Student: Our target is the response regulatory domain-containing protein from Synechococcales, possibly one domain of a longer chain.
Target: MQDVGREITVAVVEDNPRIRELLQEEISDEGHRFLSFGTAEEFLKAIQDNDLTVDLVLLDVMLPGMDGLSCLRHLKQNNRPNHHDQAPKIVIVTALNDEDKRRQAMADGAEDYVLKPDLFLRLPELLRATASL
The binder is a 74-residue minibinder, and this is where it starts.
Starting design: SKKEKKRELYGYVLALIVVAEEAKKDKEAAKKKFDKTLEAVKKLDAKAQKKVVKELAKSPVAKELAEEVKAKLQ

Predicted complex (target, then binder):
């Protein structure tokens, strides 16, 4: 019996455009929708203004303007998932192995904390786990 | 599998983009990460090594690093 996961929408908040392009290619190859934002402010506005449905957020910590941990808190304080029974899963993605930031992210409700070099190895698992809900 | 190899390759490309960004602030820390990632890339076959260089060069911040990687793989 095959486990048939649904198509999900993945939002990527990352200021490096080449990293966004690499993620777009992989997520689309797995059959999912991809949205990307260069800042946390653009992402939060898009959710609010467009009634945007997002299942998984890949959220960089080091962003211009509002940082990713502040964005995480904004997402968790709202308790209204767009047209879903569940809030989006939020995975922090970062260049730095910083234990204090990892603990803060997990305490604030992040689903996981993933170093950028490990992201592509972890991505199929993250997508499958989200699509199975 | 082909997809697993692509993911490994893109993981190295992403790691090298991070190295290029970090080198702007801390060249010594970036060098350590660069050496580690380069050793992993050297274990790939020649076709995959060329693809790492090609994909890395698409990032403006990593264009100089892509030339360095290309030279060290020869």
């Amino acid at each position: 019996m095959q486990d048939v996961g649904r198509e999900i929408t993945v939002a990527v908040v990352e200021d490096n455009p080449r990293i966004r392009e690499l993620l777009q290619e992989e997520i689309s190859d797995e059959g999912h929708r991809f949205l990307s934002f260069g800042t946390a402010e653009e992402f939060l506005k898009a959710i609010q203004d467009n009634d945007l449905t997002v299942d998984l957020v890949l959220l960089d910590v080091m962003l211009p303007g509002m940082d990713g941990l502040s964005c995480l808190r904004h997402l968790k304080q709202n308790n209204r998932p767009n047209h879903h029974d569940q809030a989006p899963k939020i995975v922090i993605v970062t260049a730095l192995n910083d234990e204090d930031k990892r603990r803060q992210a997990m305490a604030d409700g992040a689903e996981d904390y993933v170093l950028k070099p490990d992201l592509f190895l972890r991505l199929p698992e993250l997508l499958r786990a989200t699509a199975s809900l | 599998s082909k997809k697993e190899k692509k993911r490994e390759l893109y993981g190295y490309v992403l790691a090298l983009i991070v190295v290029a960004e970090e080198a702007k602030k801390d060249k010594e820390a970036a060098k350590k990460k660069f050496d580690k990632t380069l050793e992993a890339v050297k274990k790939l076959d020649a076709k995959a090594q060329k693809k790492v260089v090609k994909e890395l060069a698409k990032s403006p911040v990593a264009k100089e690093l892509a030339e360095e990687v290309k030279a060290k793989l020869q």
Where on the target does it sit?

Tutor: Mostly on two helical stretches. One runs from R18 to E30 and carries the acids E25, E26, D29 and E30 beside the nonpolar I19 and L22. The other runs from K116 to P124 and offers P117, L119, F120 and L121. N16 and A95, both in loops, lie at the edge.

The binder meets this surface mainly with its helix 1. K3, K6 and R7 form salt bridges with the target's acids, Y10 and L14 pack around F120, A15 rests on P117, and V18 lies against A95 and K116. From helix 3, E55 pairs with R18, with K58 and S59 close by. The structures are predictions, and every effect on binding we discuss is a computed interface score, not a laboratory measurement.

Student: Begin with K3V/R7E, two substitutions near the start of helix 1. What happens?

Tutor: K3V/R7E is a poorer predicted binder than the starting design, which remains the running best. Originally K3 forms a salt bridge with the target's E30, while R7 pairs with E26 and E30 and packs on F120 and P124. The variant's predicted complex is too uncertain to assign new contacts. A likely reason is charge: valine has none, and glutamate is repelled by the target's acids. The two effects can't be separated here.

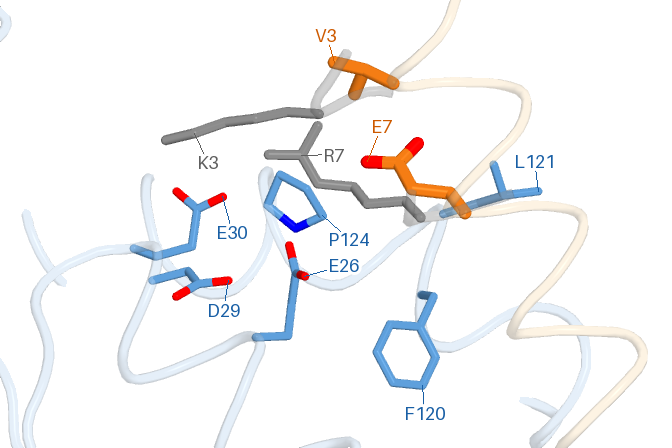
Close-up of K3V/R7E, with the old side chains in gray, the new ones in orange and target residues including E26, D29, E30 and F120 in blue. Each close-up shows one of several predicted models, with close polar atoms joined by dashes; the discussion ignores those that don't recur across predictions.

Student: Next is L14D/K58D, one change in the middle of helix 1 and one on helix 3.

Tutor: L14D/K58D is predicted to be strongly deleterious, so the start is still the running best. L14 packs on the target's I19, K116, L119 and F120; K58 lies against R18, a neighbor of like charge. No trustworthy interface is predicted for the variant. Aspartate at 14 probably suits that largely nonpolar pocket badly. At 58 an acid could in principle suit R18, but the pair of edits doesn't show what K58D does alone.

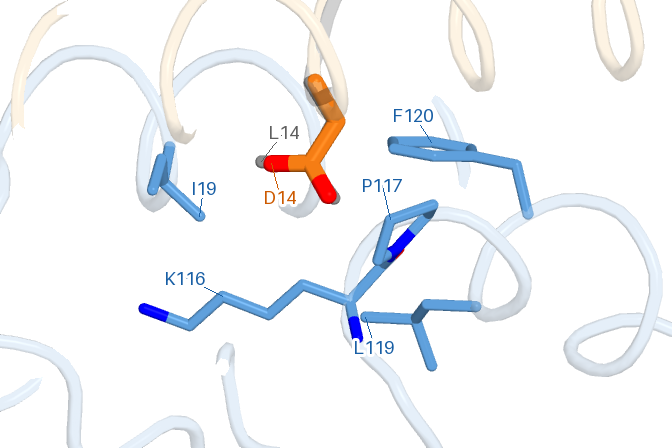
Close-up of L14D, laid onto the earlier design's pose, with the target's I19, K116, P117, L119 and F120.

Student: What if position 7 becomes greasy instead of acidic, with R7I alone?

Tutor: R7I is predicted to diminish binding, and the running best doesn't change. The arginine's salt bridges with the target's E26 and E30 can't form with isoleucine, and the model no longer places the interface reliably. This is a single substitution, so the predicted loss belongs to it. The missing positive charge is a plausible cause.

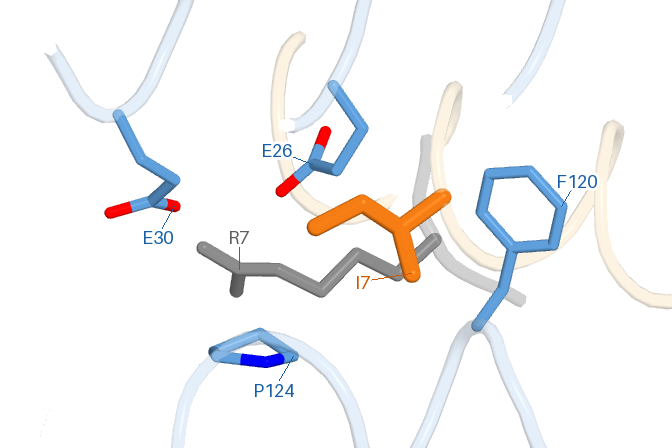
Close-up of R7I, with the target's E26, E30, F120 and P124.

Student: Now A15N/E55K, pairing a helix 1 change with a charge reversal on helix 3.

Tutor: A15N/E55K is predicted to be neutral, so it isn't carried forward. N15 still packs on the target's P117, as A15 does. E55 gives up its salt bridge with R18, and K55 only grazes E25. Elsewhere, the binder's R7 gains packing on E26 and V13 gains packing on L22. Those gains may offset the lost salt bridge, though the contacts alone can't prove it.

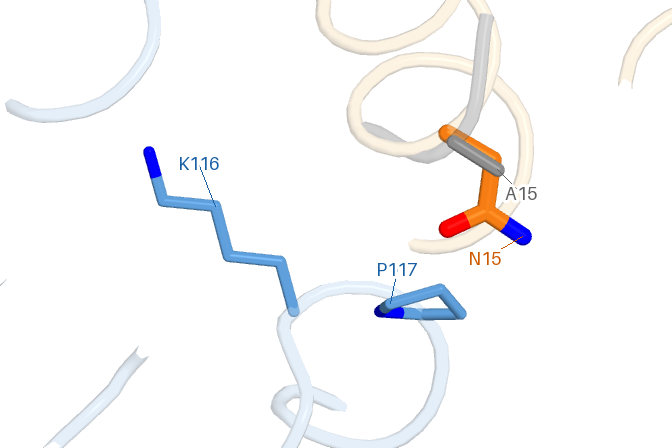
Close-up of A15N, with the target's K116 and P117.

Student: R7E/E55I returns to position 7 and also makes position 55 nonpolar.

Tutor: R7E/E55I is a far poorer predicted binder, and the starting design stays in front. Both old side chains form salt bridges: R7 with the target's E26 and E30, E55 with its R18. The variant yields no dependable contacts. Glutamate at 7 again faces acids, so repulsion is a reasonable inference, but E55I may contribute too.

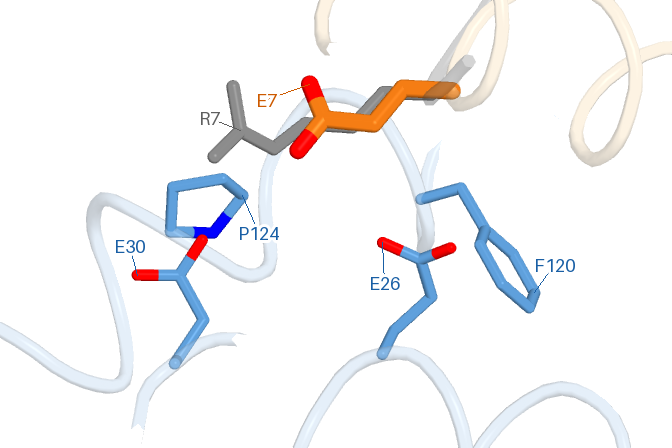
Close-up of R7E, with the target's E26, E30, F120 and P124.

Student: V13A only trims a side chain on helix 1. Does that matter?

Tutor: V13A is predicted to be deleterious, and the running best is kept. V13 has just a marginal contact with the target's L22, and A13 has no lasting one. R7 picks up packing on E26, yet the prediction still falls. Losing a little nonpolar surface may play a part, but so small a contact doesn't fully explain the result.

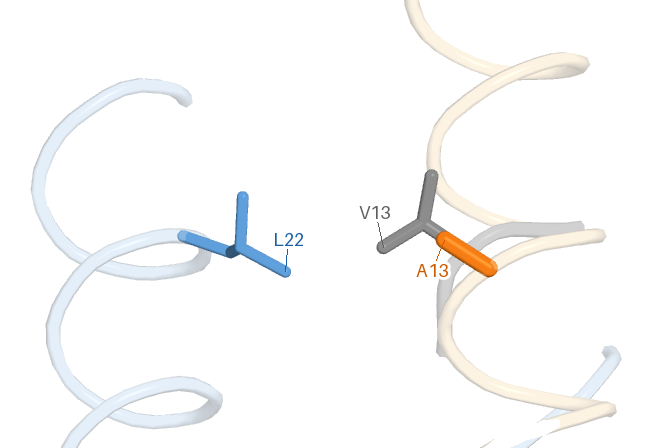
Close-up of V13A, with the target's L22.

Student: And Y10I/A15W, which swaps an aromatic out at one helix 1 position and brings one in at another?

Tutor: Y10I/A15W is predicted to diminish binding, so the start survives again. Y10 packs on the target's L22, E25 and F120 and hydrogen-bonds to E25. I10 keeps L22 and F120 but loses E25 altogether. W15 packs on P117, just as A15 does. Isoleucine can't replace tyrosine's polar group, which may be part of the cost, but the tryptophan's share is unknown.

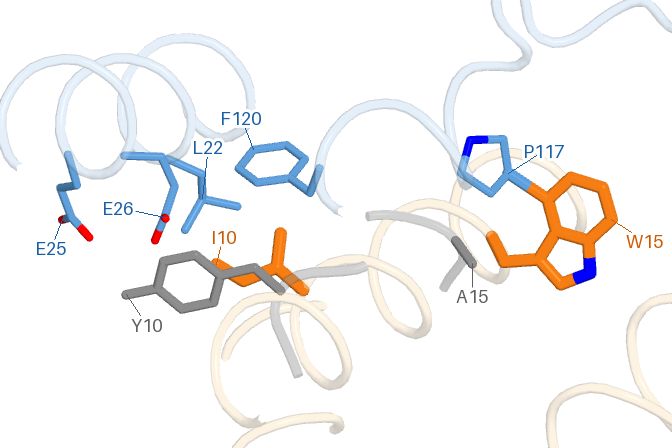
Close-up of Y10I/A15W, with the target's L22, E25, E26, P117 and F120.

Student: K6R/S59D keeps the charge at position 6 and adds an acid in the loop at 59.

Tutor: K6R/S59D is predicted to boost binding by a large margin, and it becomes the running best. K6 packs on the target's E25 and bridges to E25 and D29; R6 bridges to E26 and D29 instead. S59 merely packs on R18, whereas D59 keeps that packing and adds a hydrogen bond to N16. K3 also gains a salt bridge with D29, and Y10 packs on E26. An acid beside R18 makes sense by charge, but neither edit can claim the gain alone.

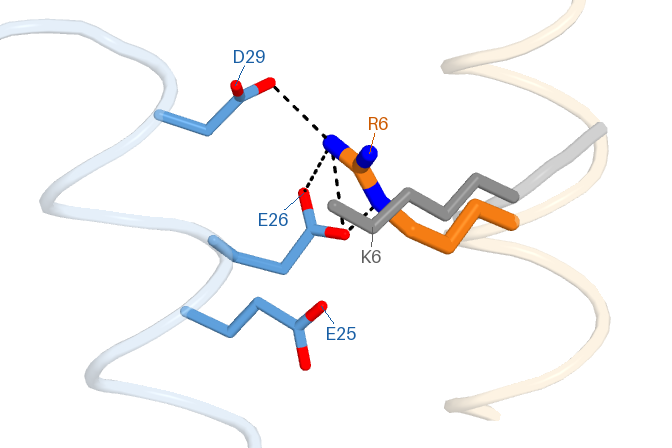
Close-up of K6R, with the target's E25, E26 and D29.

Student: With R6 and D59 now in place, what does R7M/E8D do on helix 1?

Tutor: R7M/E8D is predicted to be strongly deleterious, so K6R/S59D remains the running best. M7 still packs on the target's F120 and P124, and on E26 as well, but it can't form the arginine's salt bridges with E26 and E30. E8 has a faint contact with L121 that D8 lacks. The lost charge pairing at 7 is the more visible change, though E8D could also matter.

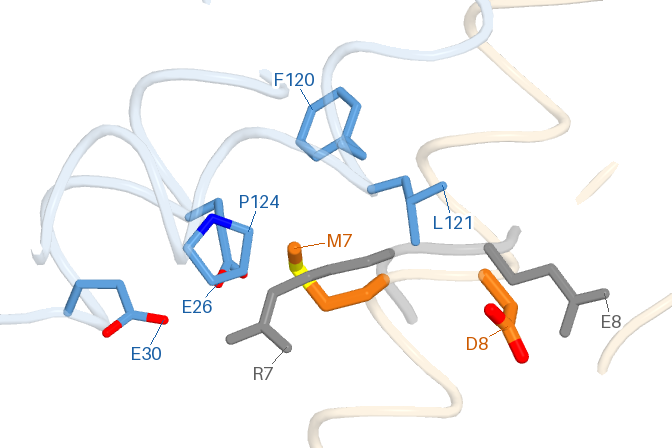
Close-up of R7M/E8D, with the target's E26, E30, F120, L121 and P124.

Student: Would an aromatic at 7 behave differently? The variant is R7F/G11S.

Tutor: R7F/G11S is predicted to be neutral, leaving the running best where it is. F7 loses the salt bridges with the target's E26 and E30 but packs on E26, F120 and P124. G11 only brushes P117 and F120, while S11 packs on L121. Other contacts shift both ways: E55 regains a salt bridge with R18, but R6 loses its bridge to D29 and Y10 its hydrogen bond to E25. Aromatic packing on F120 may compensate for the missing charge in this combination.

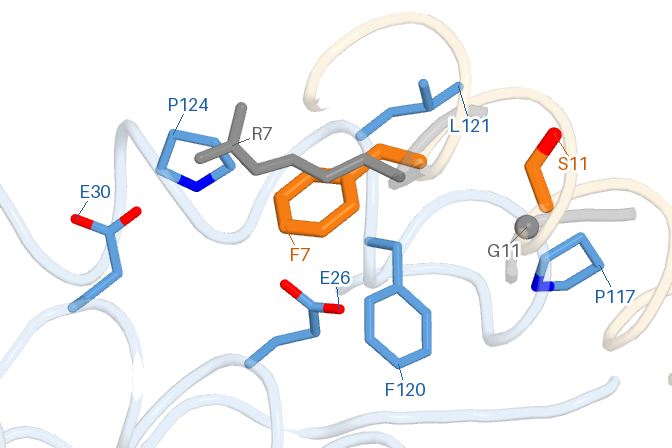
Close-up of R7F/G11S, with the target's E26, E30, P117, F120, L121 and P124.

Student: Y10Q/E21A puts a polar, non-aromatic side chain at 10 and removes a charge further along helix 1.

Tutor: Y10Q/E21A is a poorer predicted binder, and it is set aside. Y10 touches the target's L22, E26 and F120 and hydrogen-bonds to E25; Q10 retains only F120. E21's slight contact with N16 vanishes with alanine. E55 regains its salt bridge with R18, evidently without making up the difference. Glutamine lacks tyrosine's aromatic ring, a likely part of the loss, although E21A is mixed in.

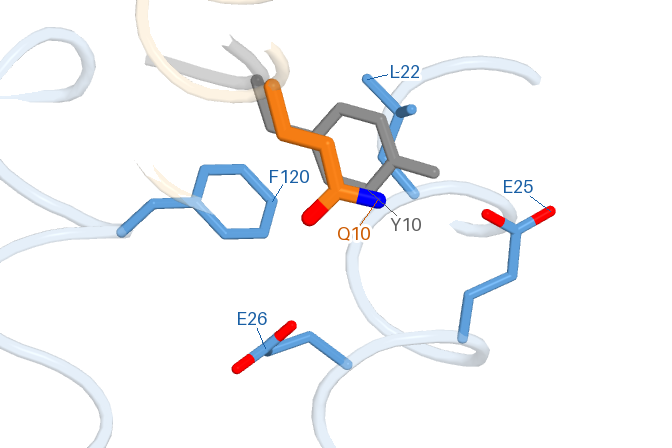
Close-up of Y10Q, with the target's L22, E25, E26 and F120.

Student: G11L fills the small position beside Y10. Is bigger better there?

Tutor: G11L is predicted to be strongly deleterious, so the running best stands. G11 has only light contact with the target's P117 and F120. L11 packs on F120, and E55 regains its salt bridge with R18, but A15 loses its packing on P117. The leucine's bulk may disturb the close fit of helix 1. This substitution is tested alone, so the predicted loss is its own.

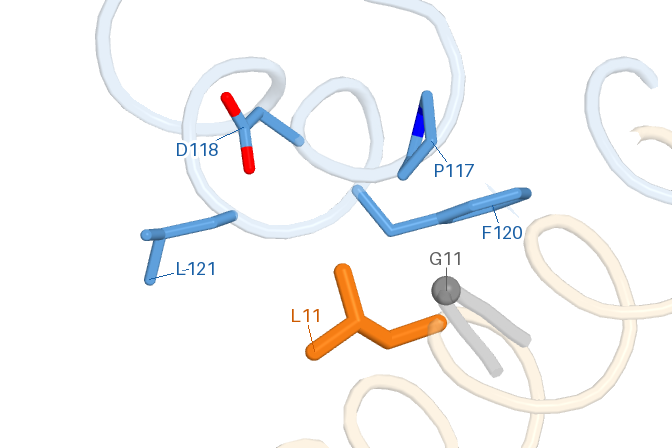
Close-up of G11L, with the target's P117, D118, F120 and L121.

Student: V18L/E55L enlarges one nonpolar side chain on helix 1 and replaces an acid on helix 3.

Tutor: V18L/E55L is a better predicted binder and becomes the running best, on top of K6R/S59D. V18 packs on the target's A95 and K116; L18 keeps both and adds P117. At 55, glutamate and leucine alike have only a slight contact with L22. The larger side chain at 18 plausibly helps by covering more nonpolar surface, but E55L's share isn't isolated.

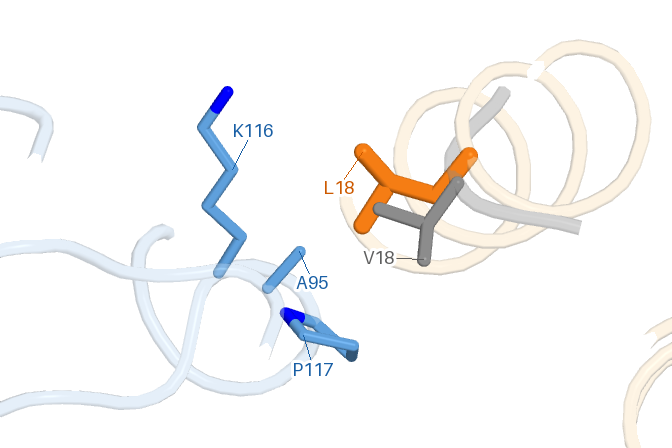
Close-up of V18L, with the target's A95, K116 and P117.

Student: Position 10 comes up once more, this time as Y10V with nothing else changed.

Tutor: Y10V is predicted to diminish binding greatly, and V18L/E55L stays in the running best. Y10 packs on the target's L22, E25, E26 and F120 and hydrogen-bonds to E25. V10 holds on to L22 and F120 only, and R6 loses its salt bridge with D29. Valine is smaller and has no polar group, which probably accounts for much of the drop. Here the effect at position 10 is isolated.

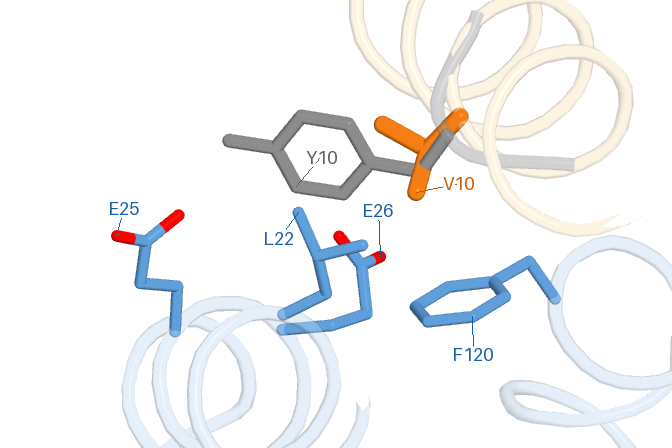
Close-up of Y10V, with the target's L22, E25, E26 and F120.

Student: Then L14W, alone, puts a large aromatic in the middle of helix 1.

Tutor: L14W is predicted to be beneficial, and it joins the running best. L14 packs on the target's I19, K116 and F120; W14 keeps all three and adds L119. R7 also gains packing on L121, while K3 loses its salt bridge with D29. Tryptophan's broad aromatic surface likely suits this mostly nonpolar patch, and the gain belongs to this single substitution.

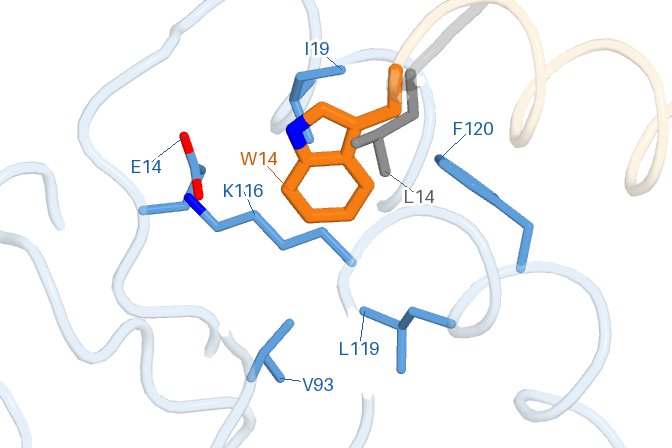
Close-up of L14W, with the target's E14, I19, V93, K116, L119 and F120.

Student: With W14 present, how does R7F/E8G fare?

Tutor: R7F/E8G is a far poorer predicted binder, so the running best is unchanged. R7 bridges to the target's E26 and E30 and packs on F120, L121 and P124; E8 barely meets L121. The variant has no reliably modelled interface. Glycine tends to loosen helices, so E8G is a suspect, but losing R7's charge may count as well. The phenylalanine that is tolerated beside S11 doesn't hold up in this pairing.

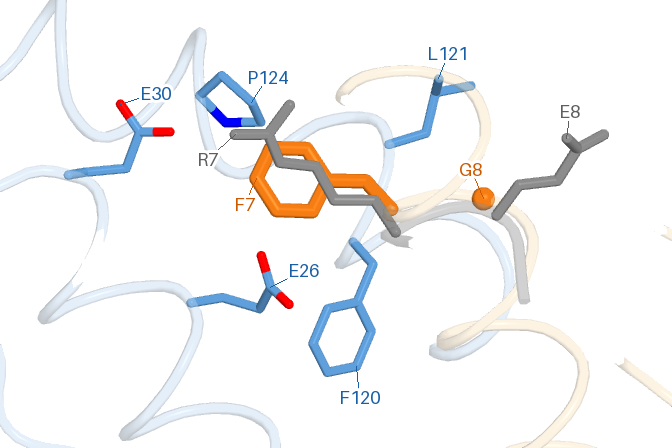
Close-up of R7F/E8G, with the target's E26, E30, F120, L121 and P124.

Student: So which design finishes as the overall best?

Tutor: The one carrying K6R, L14W, V18L, E55L and S59D, predicted to be a far better binder than the start.
Final design: SKKEKRRELYGYVWALILVAEEAKKDKEAAKKKFDKTLEAVKKLDAKAQKKVVKLLAKDPVAKELAEEVKAKLQ
In its confident predicted interface, D59 both hydrogen-bonds to the target's N16 and forms a salt bridge with R18, and L55 packs on L22.

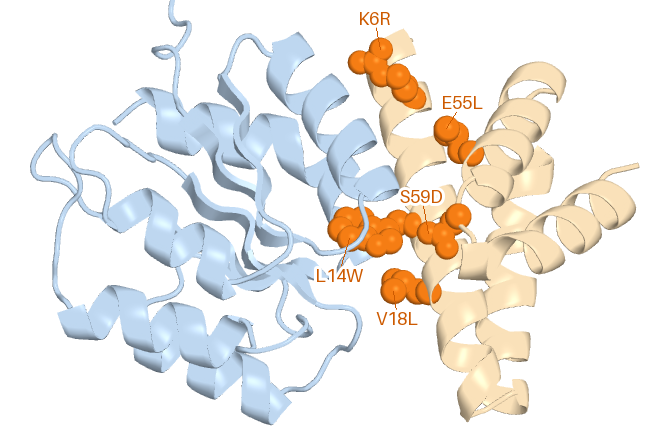
The whole final complex, with the target in pale blue, the binder in pale orange and the side chains that differ from the start as orange spheres.

Student: What does this target want from a binder, then?

Tutor: The predictions favor a helix with three kinds of side chain. Toward E25, E26, D29 and E30, they favor positive charge. Arginine at 6 belongs to a strongly improved pair, and arginine at 7 is the safest choice seen: glutamate, isoleucine and methionine all accompany losses, and phenylalanine holds level in one pairing but not in another. K3 fits the same pattern, though it is only tested alongside R7E.

In the center, tyrosine at 10 is favored, since all three replacements score worse, valine on its own. Position 14 favors a large aromatic, tryptophan over leucine, and an acid there looks risky. Position 18 appears to favor leucine over valine, with the doubt that E55L came along.

Near R18 and N16, aspartate at 59 looks promising, though its effect is never separated from K6R. The original salt bridge from E55 seems dispensable, as leucine sits there in the final design.

As for what to avoid, the predictions disfavor acids facing the target's acidic helix, leucine at the tight position 11, and trimming V13. Position 15 gives no clear case for anything larger than alanine. Whether any of these designs truly binds remains unknown.